# A minibinder against a Bacillales Panacea domain-containing protein

The target, a Panacea domain-containing protein from Bacillales, or possibly one domain of it: MAKVRDVINYLRYLRDLDEKNGEYYSLSNLKLQKLLYYCQGGHYKWDNEKLMKDAKFEAWRYGPVIPSVYREYNRYGQNDIPALLYEDFNLSLNEEETIKAVWAQLKELHAYTLVNSSHDEAPWVNNYKEGLNNPIRNKEIRKFFREEN

The starting binder, 69 residues long: MTKRALLELATFVRQNVPDPEQRHGVLLQLYKPGADAEEAIAALEQKVAQGELDPEVVRAVIAKIRELA

The two are predicted to dock like this:
Amino acid sequence: MAKVRDVINYLRYLRDLDEKNGEYYSLSNLKLQKLLYYCQGGHYKWDNEKLMKDAKFEAWRYGPVIPSVYREYNRYGQNDIPALLYEDFNLSLNEEETIKAVWAQLKELHAYTLVNSSHDEAPWVNNYKEGLNNPIRNKEIRKFFREEN
Amino acid sequence: MTKRALLELATFVRQNVPDPEQRHGVLLQLYKPGADAEEAIAALEQKVAQGELDPEVVRAVIAKIRELA
Repeated sequence: MAKVRDVINYLRYLRDLDEKNGEYYSLSNLKLQKLLYYCQGGHYKWDNEKLMKDAKFEAWRYGPVIPSVYREYNRYGQNDIPALLYEDFNLSLNEEETIKAVWAQLKELHAYTLVNSSHDEAPWVNNYKEGLNNPIRNKEIRKFFREEN
Repeated sequence: MTKRALLELATFVRQNVPDPEQRHGVLLQLYKPGADAEEAIAALEQKVAQGELDPEVVRAVIAKIRELA
């Protein structure tokens, strides 16, 4: 079971690797939040286990967000999160495969496209209230991605 | 669809759907990790019926989904 930090750094690594091969994909704070959500959901779907043991999602206007991560990367505004200077992550092969699959599928999509998609999904729909930052429990994410999705 | 199948499908779509609008439209129907192949096929066919996606593009993508299933 990984930490959120390990997943973030692996996503940055994959983005950096694509850039080295001449493929440029945005990775803003907002897009990162959606990718983390779909990584958590994807691992529940594929492996029936939690990817990130310390992920605490909330339902924000802009979809599911991990507030601590949002605050950490808010300093970059809407700009891309900087390159990863060294490989600072500890993940199993199975965890890496989840993140690779999610990145491969979603890397070309804009952050707001992913936000809009999350707005149609029970974890956000059932918890979002304007003006509040209600928690989205991990078991609700598991339920959504494990059912007939 | 498995993680491997989704990785292969995304690669196929990028390599075989050069028009960004069509490519992103296809990827959007596949955005949710682990989506059922039948649900993905139905969503793609609906977009063709609505005139939003090219039938020839979608036929190729569906064939790939079925190959990977």

The site is mostly helical. On the target, one stretch presents Y38, G42, K45, W46 and D47, while another runs from N94 to K107 and leads into a loop carrying E108, L109 and H110. The binder meets this surface with its first two helices.

All structures and binding effects described here are computed predictions, with no measurement behind them. Each step alters the best design so far, called the reference, and is judged against it.

## The E108 loop and the W46–D47 patch

The first step is H24→F in binder helix 2, where the histidine hydrogen-bonds to target E108 and rests against both E108 and L109. The variant ranks worse, and the starting design remains the reference. Phenylalanine keeps only the L109 contact. Its ring suits a leucine neighbour but offers a carboxylate no hydrogen bond, which probably accounts for the loss.

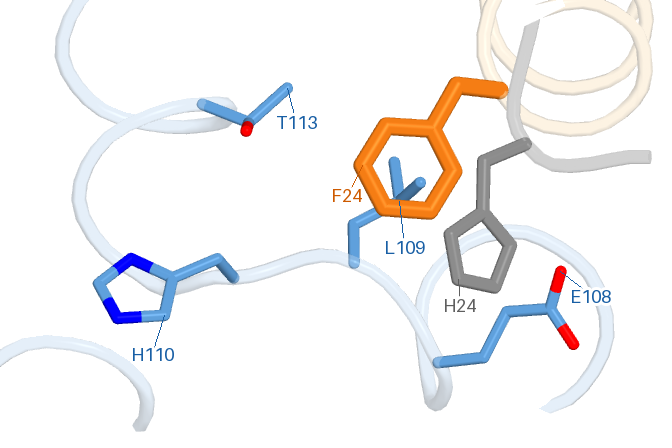
Binder H24→F beside target E108, L109 and H110, with the old side chain in gray, the new one in orange and target residues in blue. The close-ups each come from a single predicted structure, whose polar contacts are dashed; only those that persist from model to model count as bonds in the text.

The next step combines K3→L in binder helix 1 with L28→Y in helix 2. The lysine lies against target W46, E97, T98 and A101, forms a salt bridge with D47, and hydrogen-bonds to N94 and T98. The leucine touches target T113. Together the substitutions rank far worse and are dropped. The binder can no longer be placed reliably, so there are no new contacts to read. Losing the lysine's charged tip is a plausible cause, but this step cannot separate it from the added bulk at position 28.

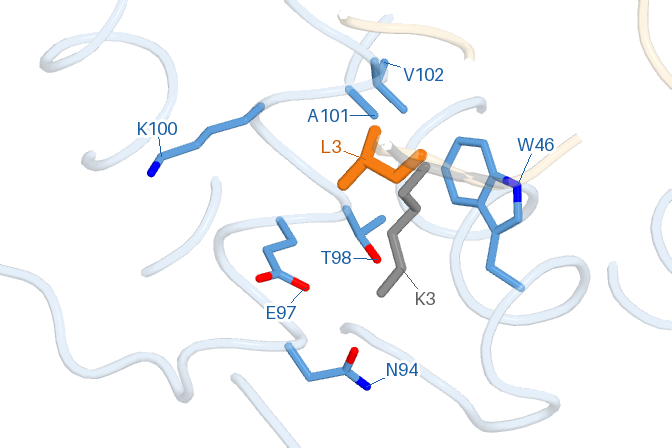
Binder K3→L near target W46, N94, E97 and T98, with the variant superimposed on the earlier design's pose.

Binder K3→F then replaces the same lysine alone, setting an aromatic ring by target W46 and D47. The modelled interface deteriorates sharply, again leaving the binding position uncertain, and K3 stays. The patch seems to need both parts of a lysine: a hydrocarbon stem along the tryptophan and an ammonium group among the polar partners. Neither leucine nor phenylalanine supplies the second.

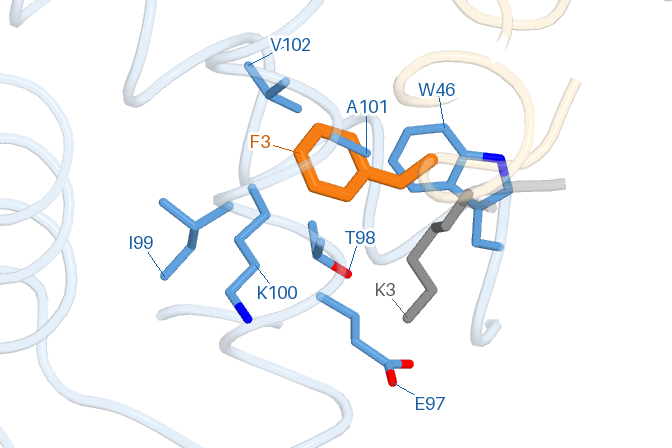
Binder K3→F, overlaid on the earlier design's pose, among target W46, E97, T98 and A101.

## The helical face at A101 and A104

One turn along binder helix 1 comes L7→V, at a leucine that only grazes target K100 and A104. This variant ranks better and becomes the reference. Valine settles against target A101 and A104. Alanines let a neighbouring helix come close, and the shorter, branched side chain probably fits that spacing more comfortably.

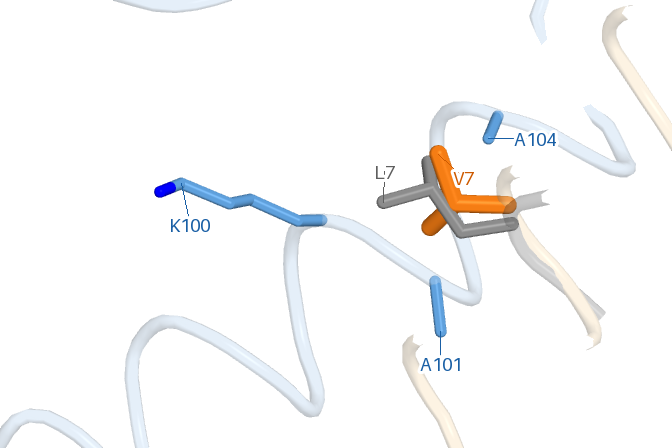
Binder L7→V facing target K100, A101 and A104.

## Helix 2, from target E108 to Y38

With V7 in place, R23→Q changes a binder arginine that lies along target E108 and forms a salt bridge with it. The substitution is predicted to diminish binding greatly and is not kept. Glutamine scarcely reaches E108, and binder L27 loses its contact with that glutamate too. A shorter, neutral side chain apparently cannot hold this part of the helix against the loop.

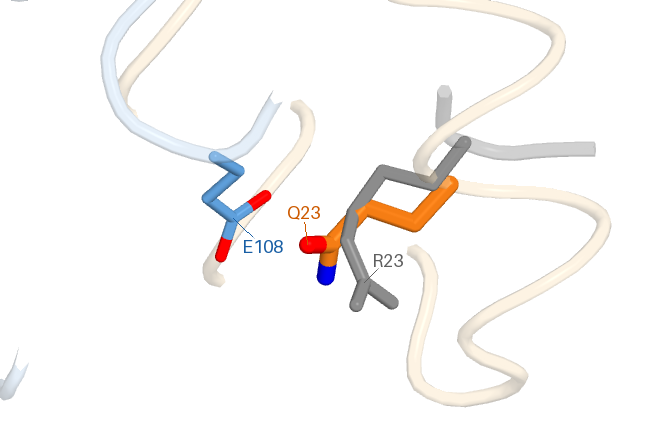
Binder R23→Q opposite target E108.

The following step, L27→P, replaces the binder leucine that leans on target E108. The modelled interface deteriorates, so leucine stays. Proline makes no lasting contact with the target, and the salt bridge from binder R14 to E108 disappears. Proline also lacks the backbone NH that a helix uses for hydrogen bonding, so distortion may compound the lost packing.

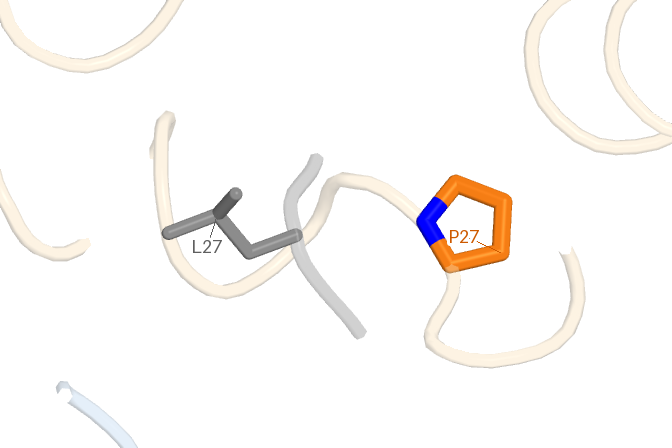
Binder L27→P, with the old binder superimposed on the new pose and no target residue near enough to draw.

Back at binder position 23, R23→A trims the arginine paired with target E108 to a methyl group. It ranks far worse, leaving the reference unchanged. Alanine has no persistent target contact, and binder L27 again parts from E108. Since a polar replacement and a small one fare alike, the likely requirement is positive charge with enough reach.

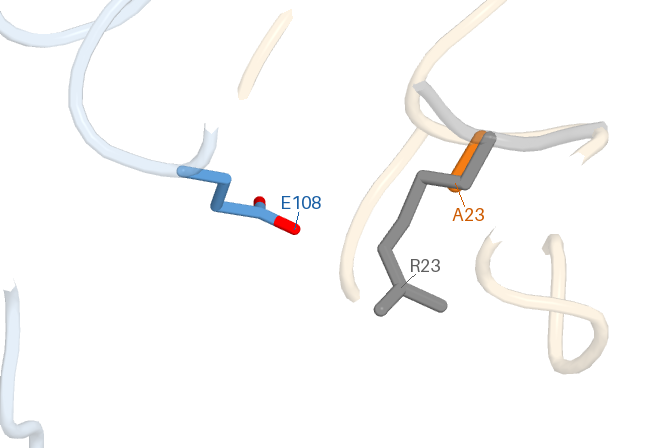
Binder R23→A shown with target E108.

Further along helix 2, Y31→D replaces a binder ring nestled against target Y38 and L106. Predicted binding falls steeply, and the tyrosine is retained. No dependable arrangement of the complex emerges. Presumably a short carboxylate leaves the ring's space unfilled and is costly to strip of water between these neighbours.

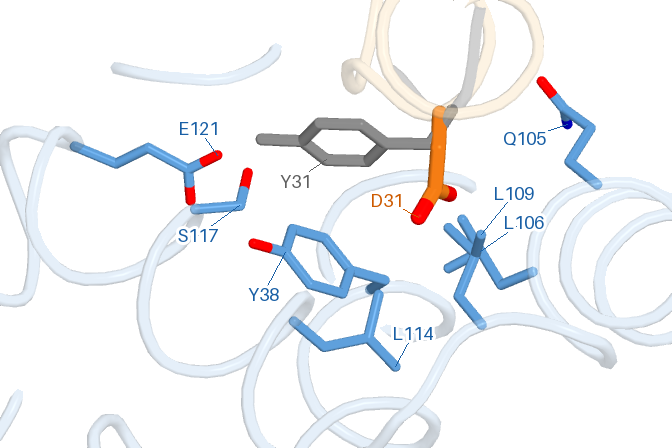
Binder Y31→D near target Y38, Q105 and L106, with the variant placed on the earlier design's pose.

H24→M revisits the binder histidine, which in the current reference touches target E108 and L109 without a steady hydrogen bond. The variant ranks worse and is set aside. Methionine touches the same residues, but binder L27 loses E108, and binder E39 ends up near the similarly charged target E147. Taken with the phenylalanine result, this suggests that a nonpolar side chain sits poorly beside the acidic loop.

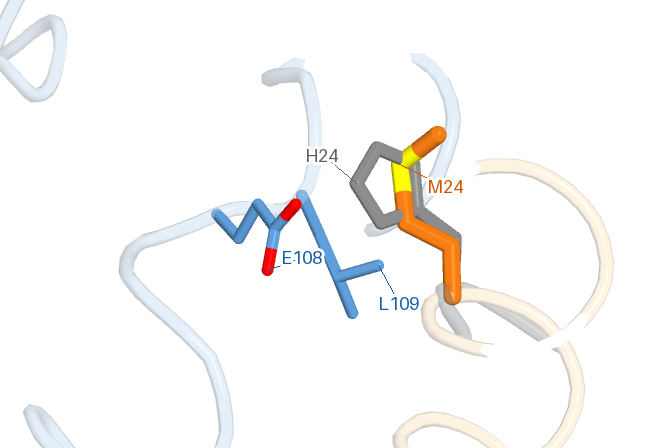
Binder H24→M against target E108 and L109.

Y31→F removes only the hydroxyl from the binder ring that meets target Y38 and L106. The ranking is essentially unchanged, and the reference keeps tyrosine. Phenylalanine preserves those contacts and also touches target Q105. In this setting, the ring seems to provide most of what the position contributes.

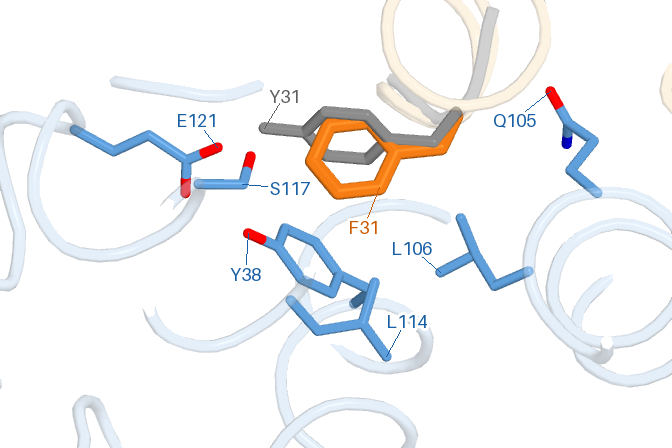
Binder Y31→F among target Y38, Q105, L106 and S117.

## Charged residues on helices 1 and 3

The next step pairs R4→K with R14→W in binder helix 1. R4 forms a salt bridge with target E97. R14 hydrogen-bonds to the backbone of target A104 and lies against K107 and E108, pairing with the glutamate while sitting close to the lysine's like charge. The combination is predicted to diminish binding, and neither substitution is carried forward.

K4 has no stable target contact, and W14 merely rests on E108. Binder L27 also loses E108, although binder L6 gains target A101, and the backbones of binder M1 and L27 gain hydrogen bonds to target W46 and Q105, respectively. The lost salt bridges may outweigh these gains and any relief from repulsion, but the cost cannot be assigned to either substitution alone.

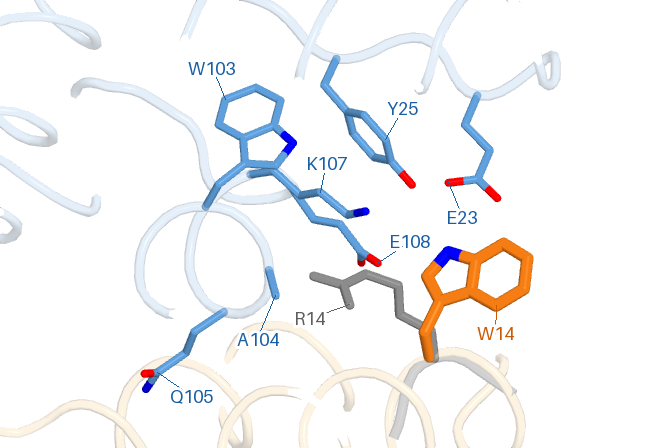
Binder R14→W near target A104, K107 and E108.

In binder helix 3, A43→R replaces an alanine that makes no regular contact with the target. The modelled interface improves, and R43 joins V7 in the reference. The arginine makes no regular contact either, while binder R14 loses its packing against target K107 and binder Y31 loses L106. These contacts do not explain the gain. Longer-range attraction to target E147 or an effect on the binder's own fold is possible, but both are conjecture.

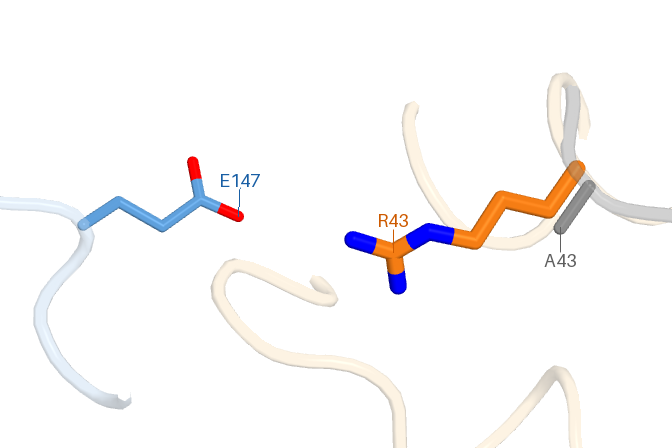
Binder A43→R shown with target E147.

## The ends of helix 2 and target H110

P20→E and P33→F together change both ends of binder helix 2. P20 has no steady partner on the target, while P33 sits against target F144 and F145. The pair is predicted to boost binding greatly, and both enter the reference.

E20 hydrogen-bonds to target H110, and F33 lies against target N149. Between them, binder H24 gains a hydrogen bond to the E108 backbone and binder L27 gains Q105 and L109, while in helix 1, L6 loses target Q105. Replacing the prolines may let helix 2 seat more closely along the site, though the share due to each substitution is unknown.

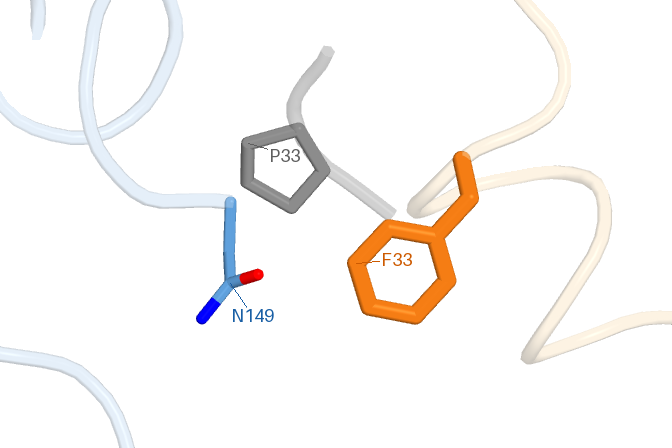
Binder P33→F beside target N149, with the old binder overlaid on the new pose.

H24→R now replaces a binder histidine that hydrogen-bonds to both the side chain and backbone of target E108 and rests against E108 and L109. Predicted binding holds about level, so histidine remains. Arginine keeps the packing and the backbone bond, and it touches and hydrogen-bonds to target H110. Meanwhile, binder E20 loses H110 and binder L27 loses L109. This looks like an even trade, consistent with a preference for a polar hydrogen-bond donor here.

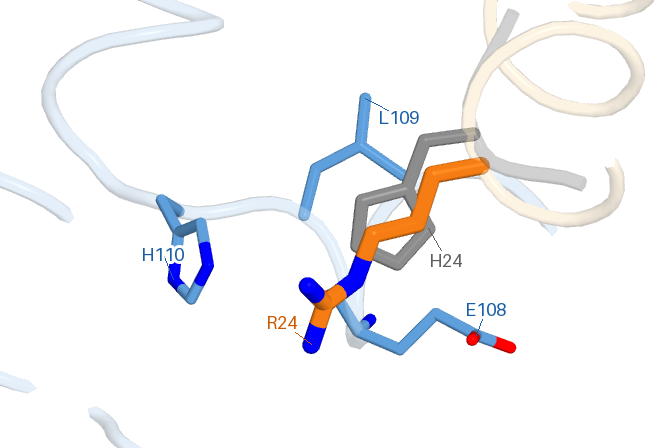
Binder H24→R alongside target E108, L109 and H110.

## The pocket between Y38, W46 and L106

Y31→D returns in changed surroundings. The binder tyrosine now contacts target Y38, W46, Q105, L106 and F145, hydrogen-bonds to the backbones of Y38 and G42, and bonds through its own backbone to K45. The variant ranks far worse and is discarded. Aspartate only brushes W46 and Q105, while binder E20 loses target H110 and binder L28 loses S117. Emptying this largely nonpolar pocket appears to loosen the helix well beyond the substitution.

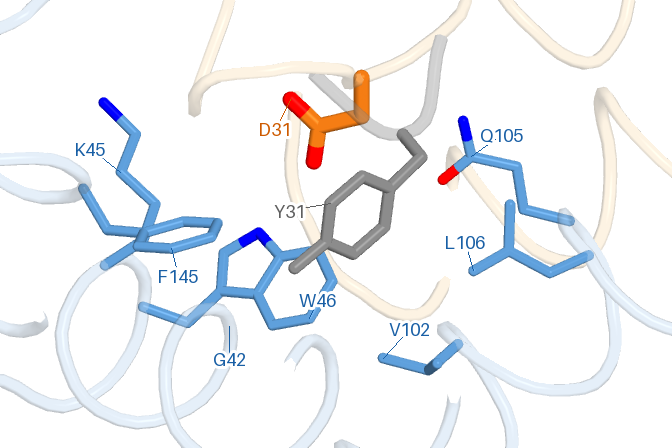
Binder Y31→D with target G42, K45, W46, Q105, L106 and F145.

Y31→T puts a small, neutral residue in place of that same tyrosine in the target's Y38–W46 pocket. The modelled interface deteriorates, and Y31 stays. Threonine retains only Y38 and L106. Binder K32 and E39 gain salt bridges to target E121 and K45, respectively, and binder A35 reaches W46. However, binder K3 loses target A101, E20 loses H110, and H24 loses its bond to the E108 backbone. Threonine is probably too small to stand in for a ring, even with new contacts around it.

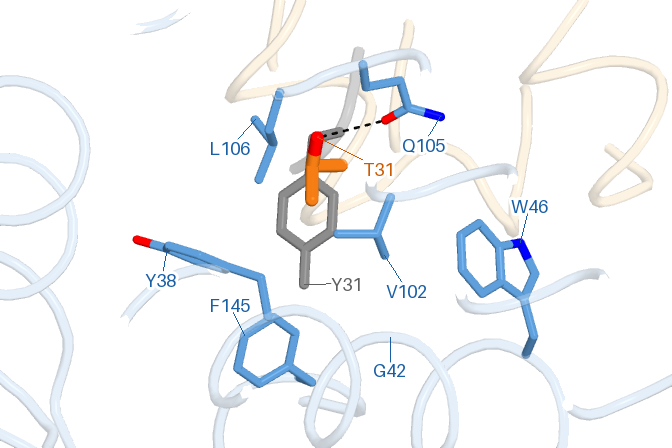
Binder Y31→T among target Y38, G42, W46, L106 and F145.

## The interface as a whole

The best design carries L7→V, P20→E, P33→F and A43→R. It ranks far better than the start, and its interface is predicted with confidence.

Its sequence: MTKRALVELATFVRQNVPDEEQRHGVLLQLYKFGADAEEAIARLEQKVAQGELDPEVVRAVIAKIRELA

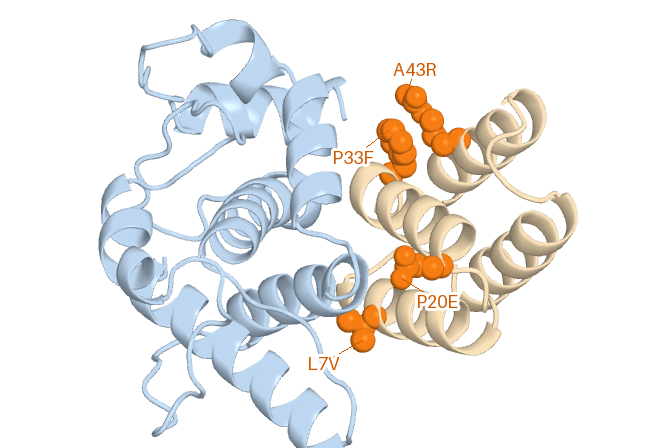
The whole final complex, with the target in pale blue, the binder in pale orange and side chains that differ from the start as orange spheres.

The predictions favor a binder anchored at positions 3, 23 and 31. That means a lysine lying along target W46 to reach D47, an arginine paired with target E108, and an aromatic ring against target Y38 and L106. Phenylalanine matches tyrosine at 31, though it is compared only before the tyrosine gains its bonds to the target backbone.

Around these anchors, the models favor a compact valine at binder position 7, a polar donor such as histidine or arginine at 24, and leucine over proline at 27. Binder R4 and R14 are supported only as a pair, as are E20 and F33, while R43 helps for no evident structural reason. The predictions argue against nonpolar replacements at 3 or 24, shorter neutral residues at 23, proline in the middle of helix 2, and a small or acidic side chain at 31.